The target is a plasmid maintenance system killer protein from Bdellovibrionales, and the binder is a nanobody of 118 residues. The site combines a helical surface of the target with loop residues near its N-terminus, offering a mix of hydrophobic side chains, histidines and acidic groups.

Target sequence: MIKDFSNKLASDLYHKGSCKGLPRQYWLRAIHLLEVMDAVESFEELKRQGFPPSVRLHPLAGKRKGEWAIDIHKISGWRITFRFEQSEFVDVKVEDYH

Starting nanobody: QVQLVETGGGLVQPGGSLKLSCAASGSGFTSYTYGWYRQAPGKQRELVATMYRSGFTNSEDSVKGRFTISRDNAKNTVYLQMNSLKPEDTAVYYCNAKELLRSGNKYWGQGTQVTVSS

Every structure and effect on binding described here is a computer prediction, not a measurement. Residues are numbered sequentially along each chain, without an antibody numbering scheme.

At the start, the nanobody's CDR2 loop lies against the target helix carrying H32 and E35, while CDR3 reaches the target's I2, F5 and Y14. Each variant is made from the current lead, the best design so far, and compared with it.

## Variant 1: S54R/F56I

In CDR2, S54 hydrogen-bonds to target E35, and F56 rests against target L28 and H32. With S54R/F56I on the binder, predicted binding goes down relative to the starting design.

No reliable bound structure emerges, so there are no new contacts to inspect. Arginine might suit a nearby glutamate by charge, but it may be too long to reproduce serine's close hydrogen bond. The isoleucine could also contribute.

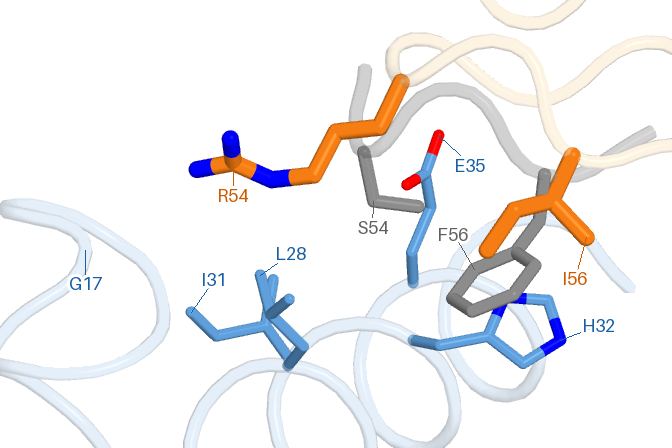
S54R/F56I near target L28, H32 and E35, with old side chains in gray, new ones in orange and target residues in blue. Throughout, dashed lines are the polar contacts of just the one model drawn; the text counts only contacts that most of the models share.

## Variant 2: Y52L/L100Y

The binder's Y52 lies across target H32, E35 and V36, while L100 in CDR3 touches target Y14 and H15. The Y52L/L100Y variant is predicted to lose affinity.

Its placement on the target is uncertain. Leucine may cover the helix less well than tyrosine's broad ring, or the added ring at position 100 may fit poorly.

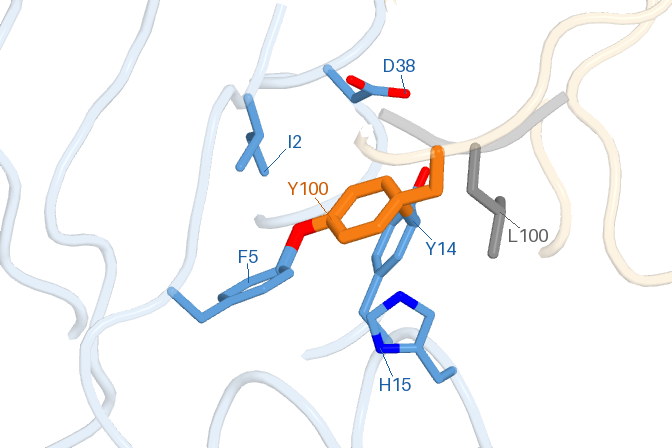
L100Y with target Y14, H15 and D38.

## Variant 3: F56S/L100M

Consider F56S/L100M, which replaces the binder's ring beside target L28 and H32 and its leucine beside target Y14 and H15. The pair worsens modelled binding.

The complex is too uncertain to explain why. Serine offers less hydrophobic surface and methionine is more flexible, but their effects cannot be separated.

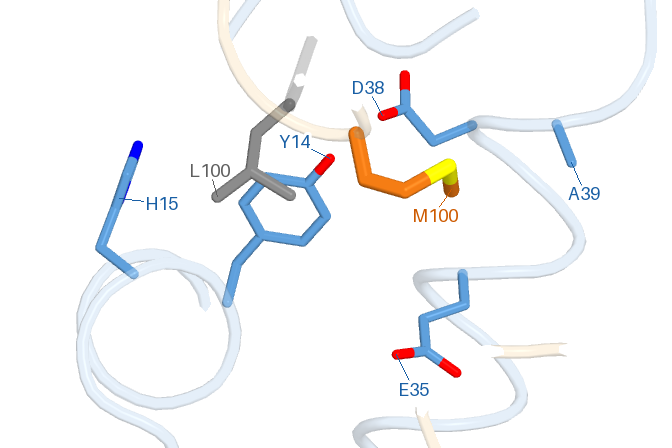
L100M beside target Y14, H15 and D38.

## Variant 4: R102S/K106R

Both mutations fall in CDR3. R102 touches target M1, forms a salt bridge with target E88 and shares a backbone-to-backbone hydrogen bond with target I2, whereas K106 has no lasting contact. The R102S/K106R variant's affinity is estimated to be far higher than that of the starting design, and it becomes the current lead.

S102 keeps the backbone bond and hydrogen-bonds to target E88, while R106 forms a salt bridge with target E41. Elsewhere, binder K98 gains contact with target M1 and a hydrogen bond to the backbone of target D38, though binder L100 loses touch with target H15. A smaller residue at 102 may let the loop settle as arginine's broad charged tip anchors it at 106, but neither mutation can claim the gain alone.

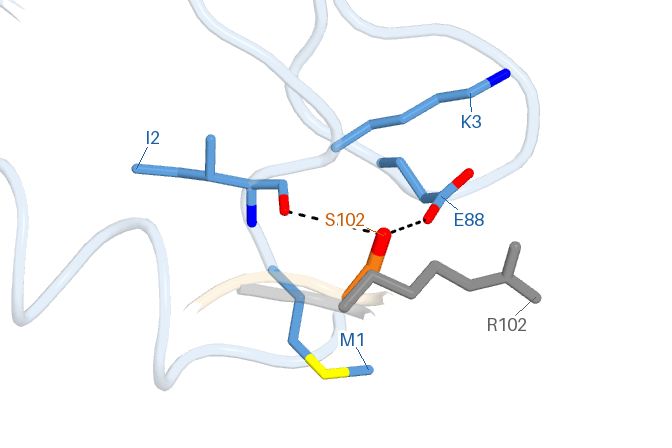
R102S with target M1, I2, K3 and E88.

## Variant 5: L100Y/S102D

In the current lead, L100 touches target Y14, and S102 bonds to target I2 and E88. L100Y/S102D sends predicted binding sharply down.

The variant has no dependable binding position. Aspartate would put a negative charge near target E88, a plausible source of repulsion, although L100Y also features in the loss for variant 2.

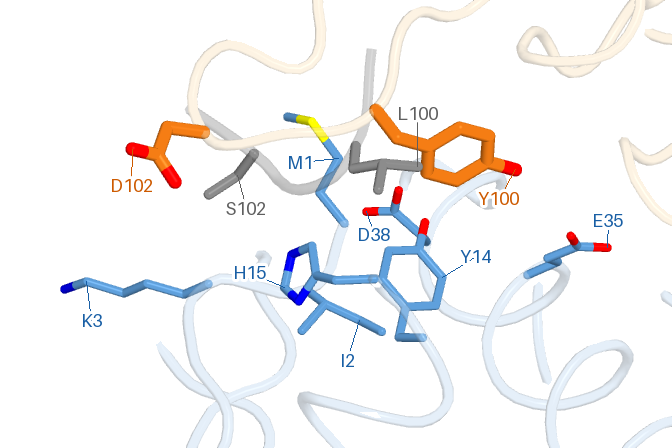
L100Y/S102D with target M1, I2, Y14 and H15.

## Variant 6: R53V/L101E

Binder R53 hydrogen-bonds to the backbone of target Y14 and forms a salt bridge with target E35. Binder L101 nestles among target I2, F5 and Y14, its backbone bonding to target D38. The R53V/L101E variant is expected to lose a great deal of affinity.

No trustworthy complex is available, but chemistry suggests trouble at both positions. Valine cannot make arginine's polar side-chain contacts, and glutamate brings a charge into a hydrophobic patch.

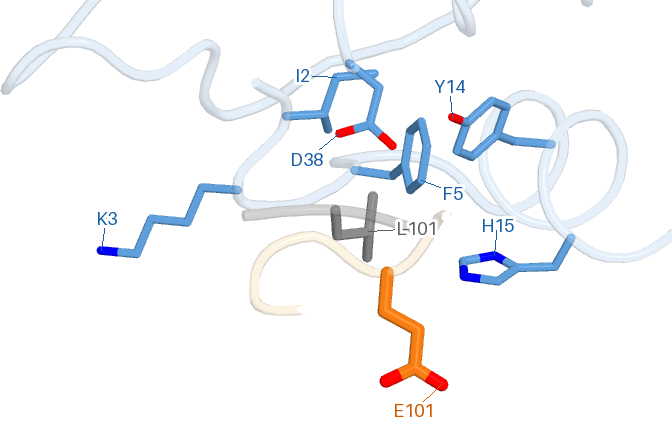
L101E laid onto the earlier design's pose, near target I2, F5, Y14 and D38.

## Variant 7: Y52G/L100E

Take Y52G/L100E, which removes the binder's ring from target H32, E35 and V36 and replaces the leucine next to target Y14. It is predicted to weaken binding.

G52 only grazes target E35, while E100 stays against target Y14 and hydrogen-bonds to target H15. The nanobody framework joins in, with R45 pairing with target E41 and L47 meeting target V40 and E45, but binder K98 loses its bond to target D38. The new contacts apparently fail to make up for what is lost, perhaps chiefly the tyrosine's coverage of the helix.

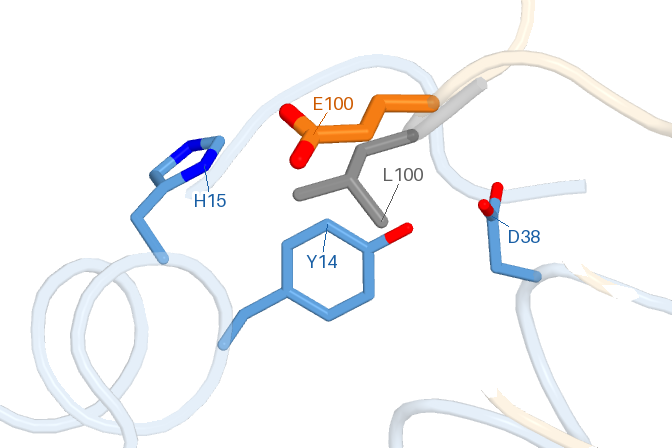
L100E with target Y14, H15 and D38.

## Variant 8: F56G/S102P

Binder F56 leans on target L28 and H32, and binder S102 bonds to target I2 and E88. The F56G/S102P variant's estimated affinity is far below that of the current lead.

How it would sit is unresolved. Proline has neither a backbone NH nor a hydroxyl, so it could disrupt serine's bonds, although this variant cannot separate that from the missing ring.

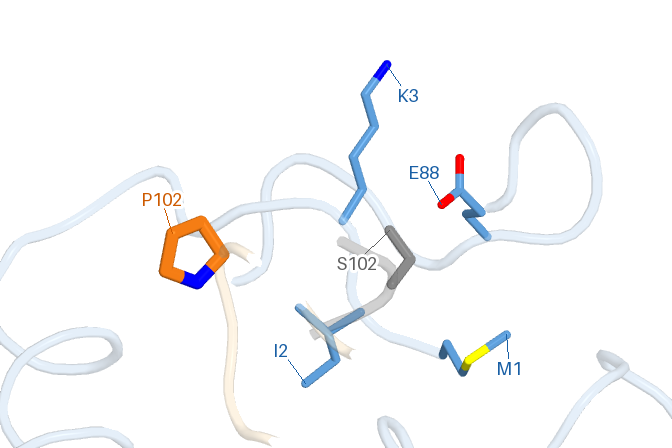
S102P laid onto the earlier design's pose, beside target M1, I2 and E88.

## Variant 9: F56L/S102N

These milder substitutions again replace the binder's ring by target L28 and H32 and its serine by target I2 and E88. With F56L/S102N, computed binding falls steeply.

There is no convincing bound arrangement to interpret. Asparagine can form hydrogen bonds, so if position 102 is responsible, size and geometry probably matter as well as polarity.

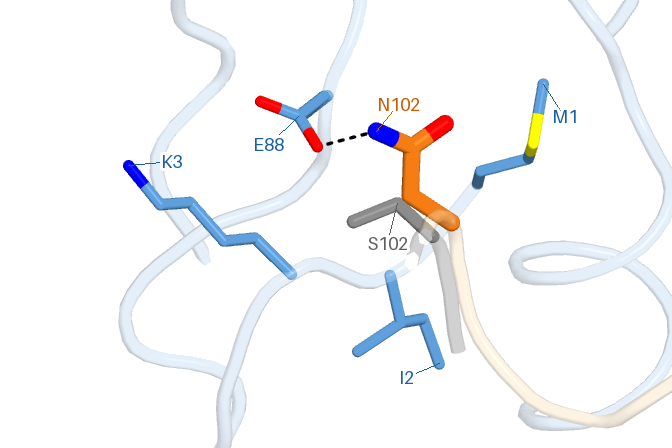
S102N with target M1, I2, K3 and E88.

## Variant 10: Y52E/S102V

Binder Y52 covers target H32, E35 and V36, while the hydroxyl of binder S102 bonds to target E88. The Y52E/S102V variant suffers a large loss of predicted affinity.

Its contacts cannot be assigned reliably. Glutamate may be repelled by target E35, and valine has no hydroxyl to offer target E88.

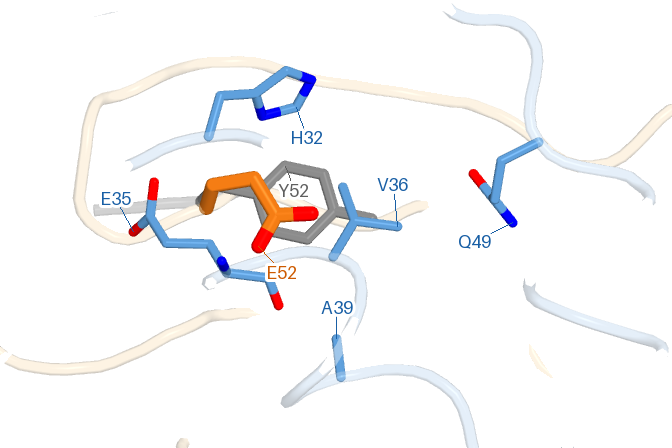
Y52E laid onto the earlier design's pose, near target H32, E35, V36 and A39.

## Variant 11: F56G/L100K

Consider F56G/L100K, which strips away the binder side chain touching target L28 and H32 and replaces the leucine against target Y14. It improves predicted binding and becomes the current lead, carrying R102S/K106R with it.

G56 makes no persistent contact. K100 lies against both target Y14 and H15 and hydrogen-bonds to the histidine, while binder Y52 extends its contact to target A39. Lysine plausibly suits this spot because its hydrocarbon stem can stand in for leucine while its tip makes a polar contact, though glycine may also help CDR2 adjust. The ring at 56 is dispensable here, which casts more suspicion on the proline in variant 8.

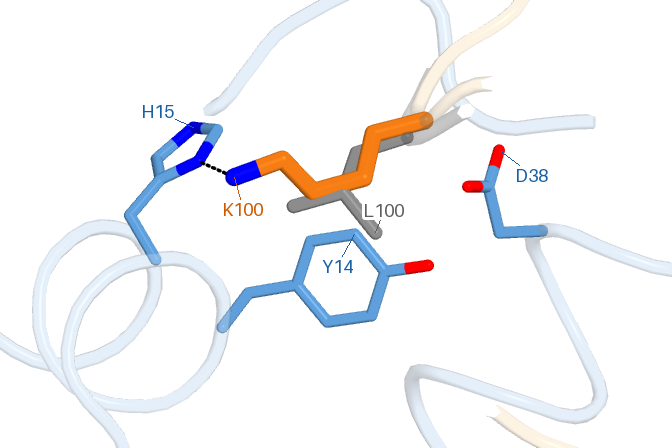
L100K with target Y14, H15 and D38.

## Variant 12: S54T/S102P

Binder S54 hydrogen-bonds to target E35, and binder S102 to target I2 and E88. With S54T/S102P, modelled binding is far down on the current lead.

The nanobody cannot be placed with any certainty. Proline again accompanies a large loss, consistent with disturbed backbone pairing, but threonine may share the blame.

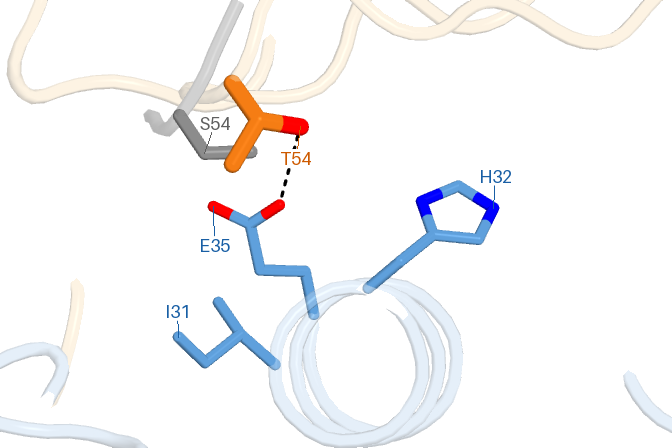
S54T near target I31, H32 and E35.

## Variant 13: Y52W/L101P

Binder Y52 now spans target H32, E35, V36 and A39, and binder L101 sits among target I2, F5 and Y14. The Y52W/L101P variant is predicted to lose much of its affinity.

The bound geometry remains unclear. Tryptophan may be too bulky for the helix surface, while proline could both bend CDR3 and leave the hydrophobic patch poorly covered.

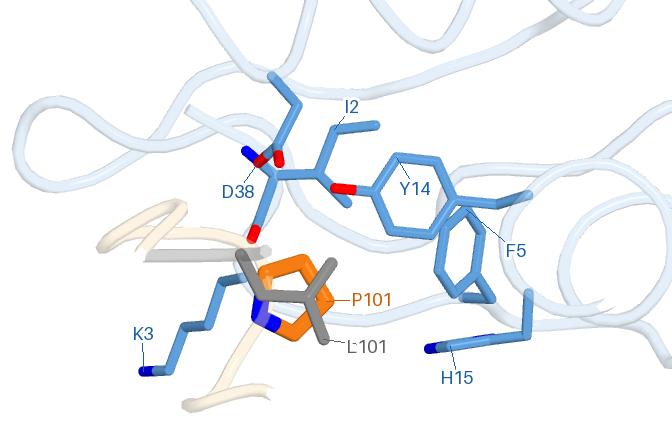
L101P with target I2, F5, Y14 and D38.

## Variant 14: S54T/R106H

Take S54T/R106H, which alters the binder's serine at target E35 and the arginine paired with target E41. It greatly worsens computed binding.

T54 preserves the hydrogen bonds to target E35, but H106 gives up the salt bridge and touches target M1 instead. Binder K100 loses its hold on target H15, and binder E60 comes close to the similarly charged target E45. Binder R53 gains a salt bridge with target E35 and shifts its hydrogen bond from the backbone of target Y14 to the side chain. The shorter, mostly neutral histidine is a likely cause of the loss, though threonine's extra methyl could also shift the interface.

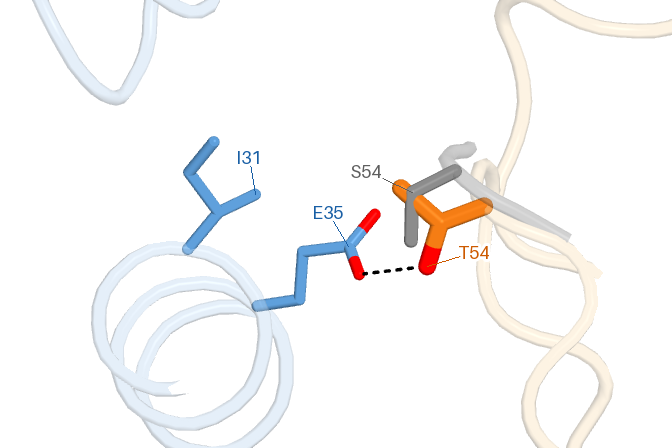
S54T beside target I31 and E35.

## Variant 15: T33V/Y52A

T33 in CDR1 only brushes target A39, whereas binder Y52 contacts target H32, E35, V36 and A39. The affinity of T33V/Y52A is estimated to be much lower than that of the current lead.

No well-defined complex results. Losing the tyrosine ring seems the likelier cause given its broader contact, but T33V is not tested alone.

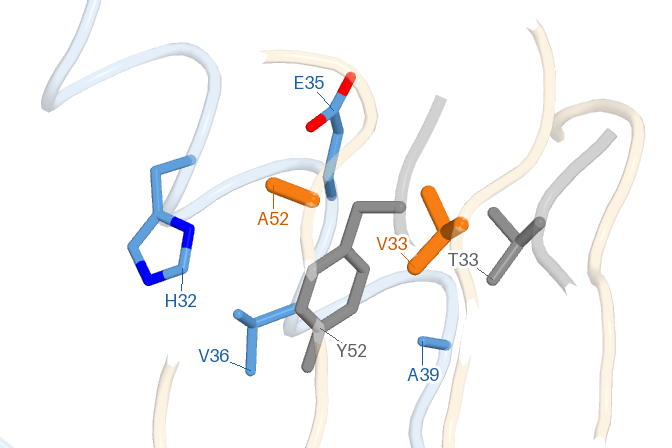
T33V/Y52A with target H32, E35, V36 and A39.

## Variant 16: S54R/K100F

Binder S54 bonds to target E35 through both backbone and side chain, and binder K100 touches target Y14 and bonds to target H15. S54R/K100F brings predicted binding down.

R54 keeps the backbone bond but loses the side-chain one. F100 touches both target rings without a hydrogen bond. Binder R53 gains a salt bridge with target E35, while binder L101 loses contact with target Y14. Added bulk seems a poor substitute for well-placed polar groups, though either mutation could be responsible.

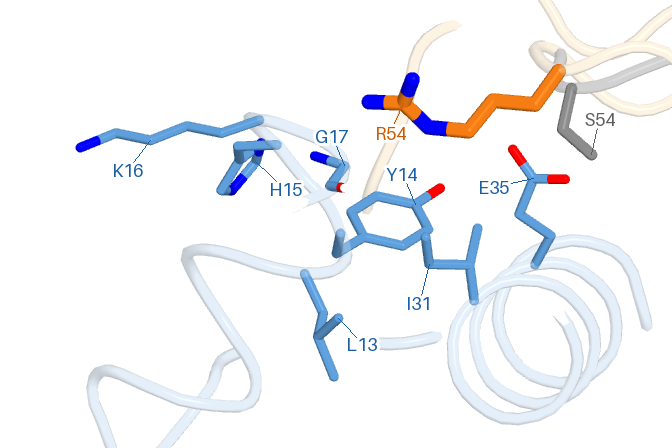
S54R with target Y14, H15, I31 and E35.

## What this target wants

The best design overall is variant 11, which carries F56G/L100K/R102S/K106R. It is predicted to bind far better than the starting nanobody, and its interface is modelled with confidence.

Final nanobody: QVQLVETGGGLVQPGGSLKLSCAASGSGFTSYTYGWYRQAPGKQRELVATMYRSGGTNSEDSVKGRFTISRDNAKNTVYLQMNSLKPEDTAVYYCNAKEKLSSGNRYWGQGTQVTVSS

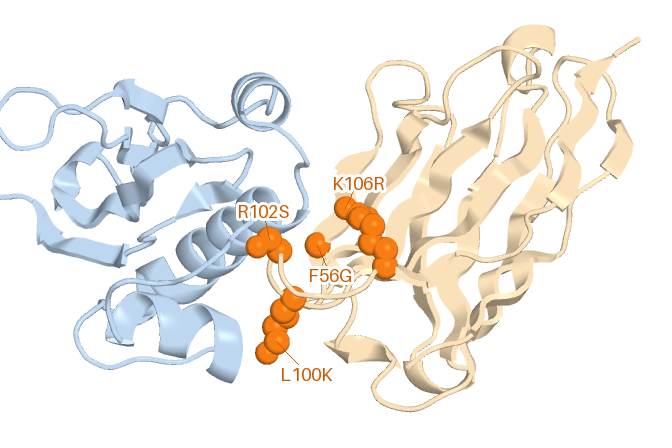
The whole final complex, with the target in pale blue, the binder in pale orange and side chains that differ from the start as orange spheres.

Because the mutations come in pairs, preferences at single positions are inferences. In CDR2, the predictions favor tyrosine at 52 across the target helix, arginine at 53 by target Y14 and E35, and a small hydroxyl-bearing serine at 54 for target E35. Position 56 can do without a side chain, at least alongside binder K100.

In CDR3, they favor leucine at 101 on the hydrophobic patch of target I2, F5 and Y14, surrounded by polar contacts. The binder's K98 pairs with target D38, K100 reaches target H15, S102 bonds to target I2 and E88, and R106 meets target E41.

The predictions argue against replacing the binder's Y52, enlarging S54, putting proline at 101 or 102, placing acidic residues at 52, 101 or 102, or trading R106 for histidine. Positive charge appears to suit this acidic site only where it fits: the favored design has arginine at 53 and 106, but serine at 54 and 102.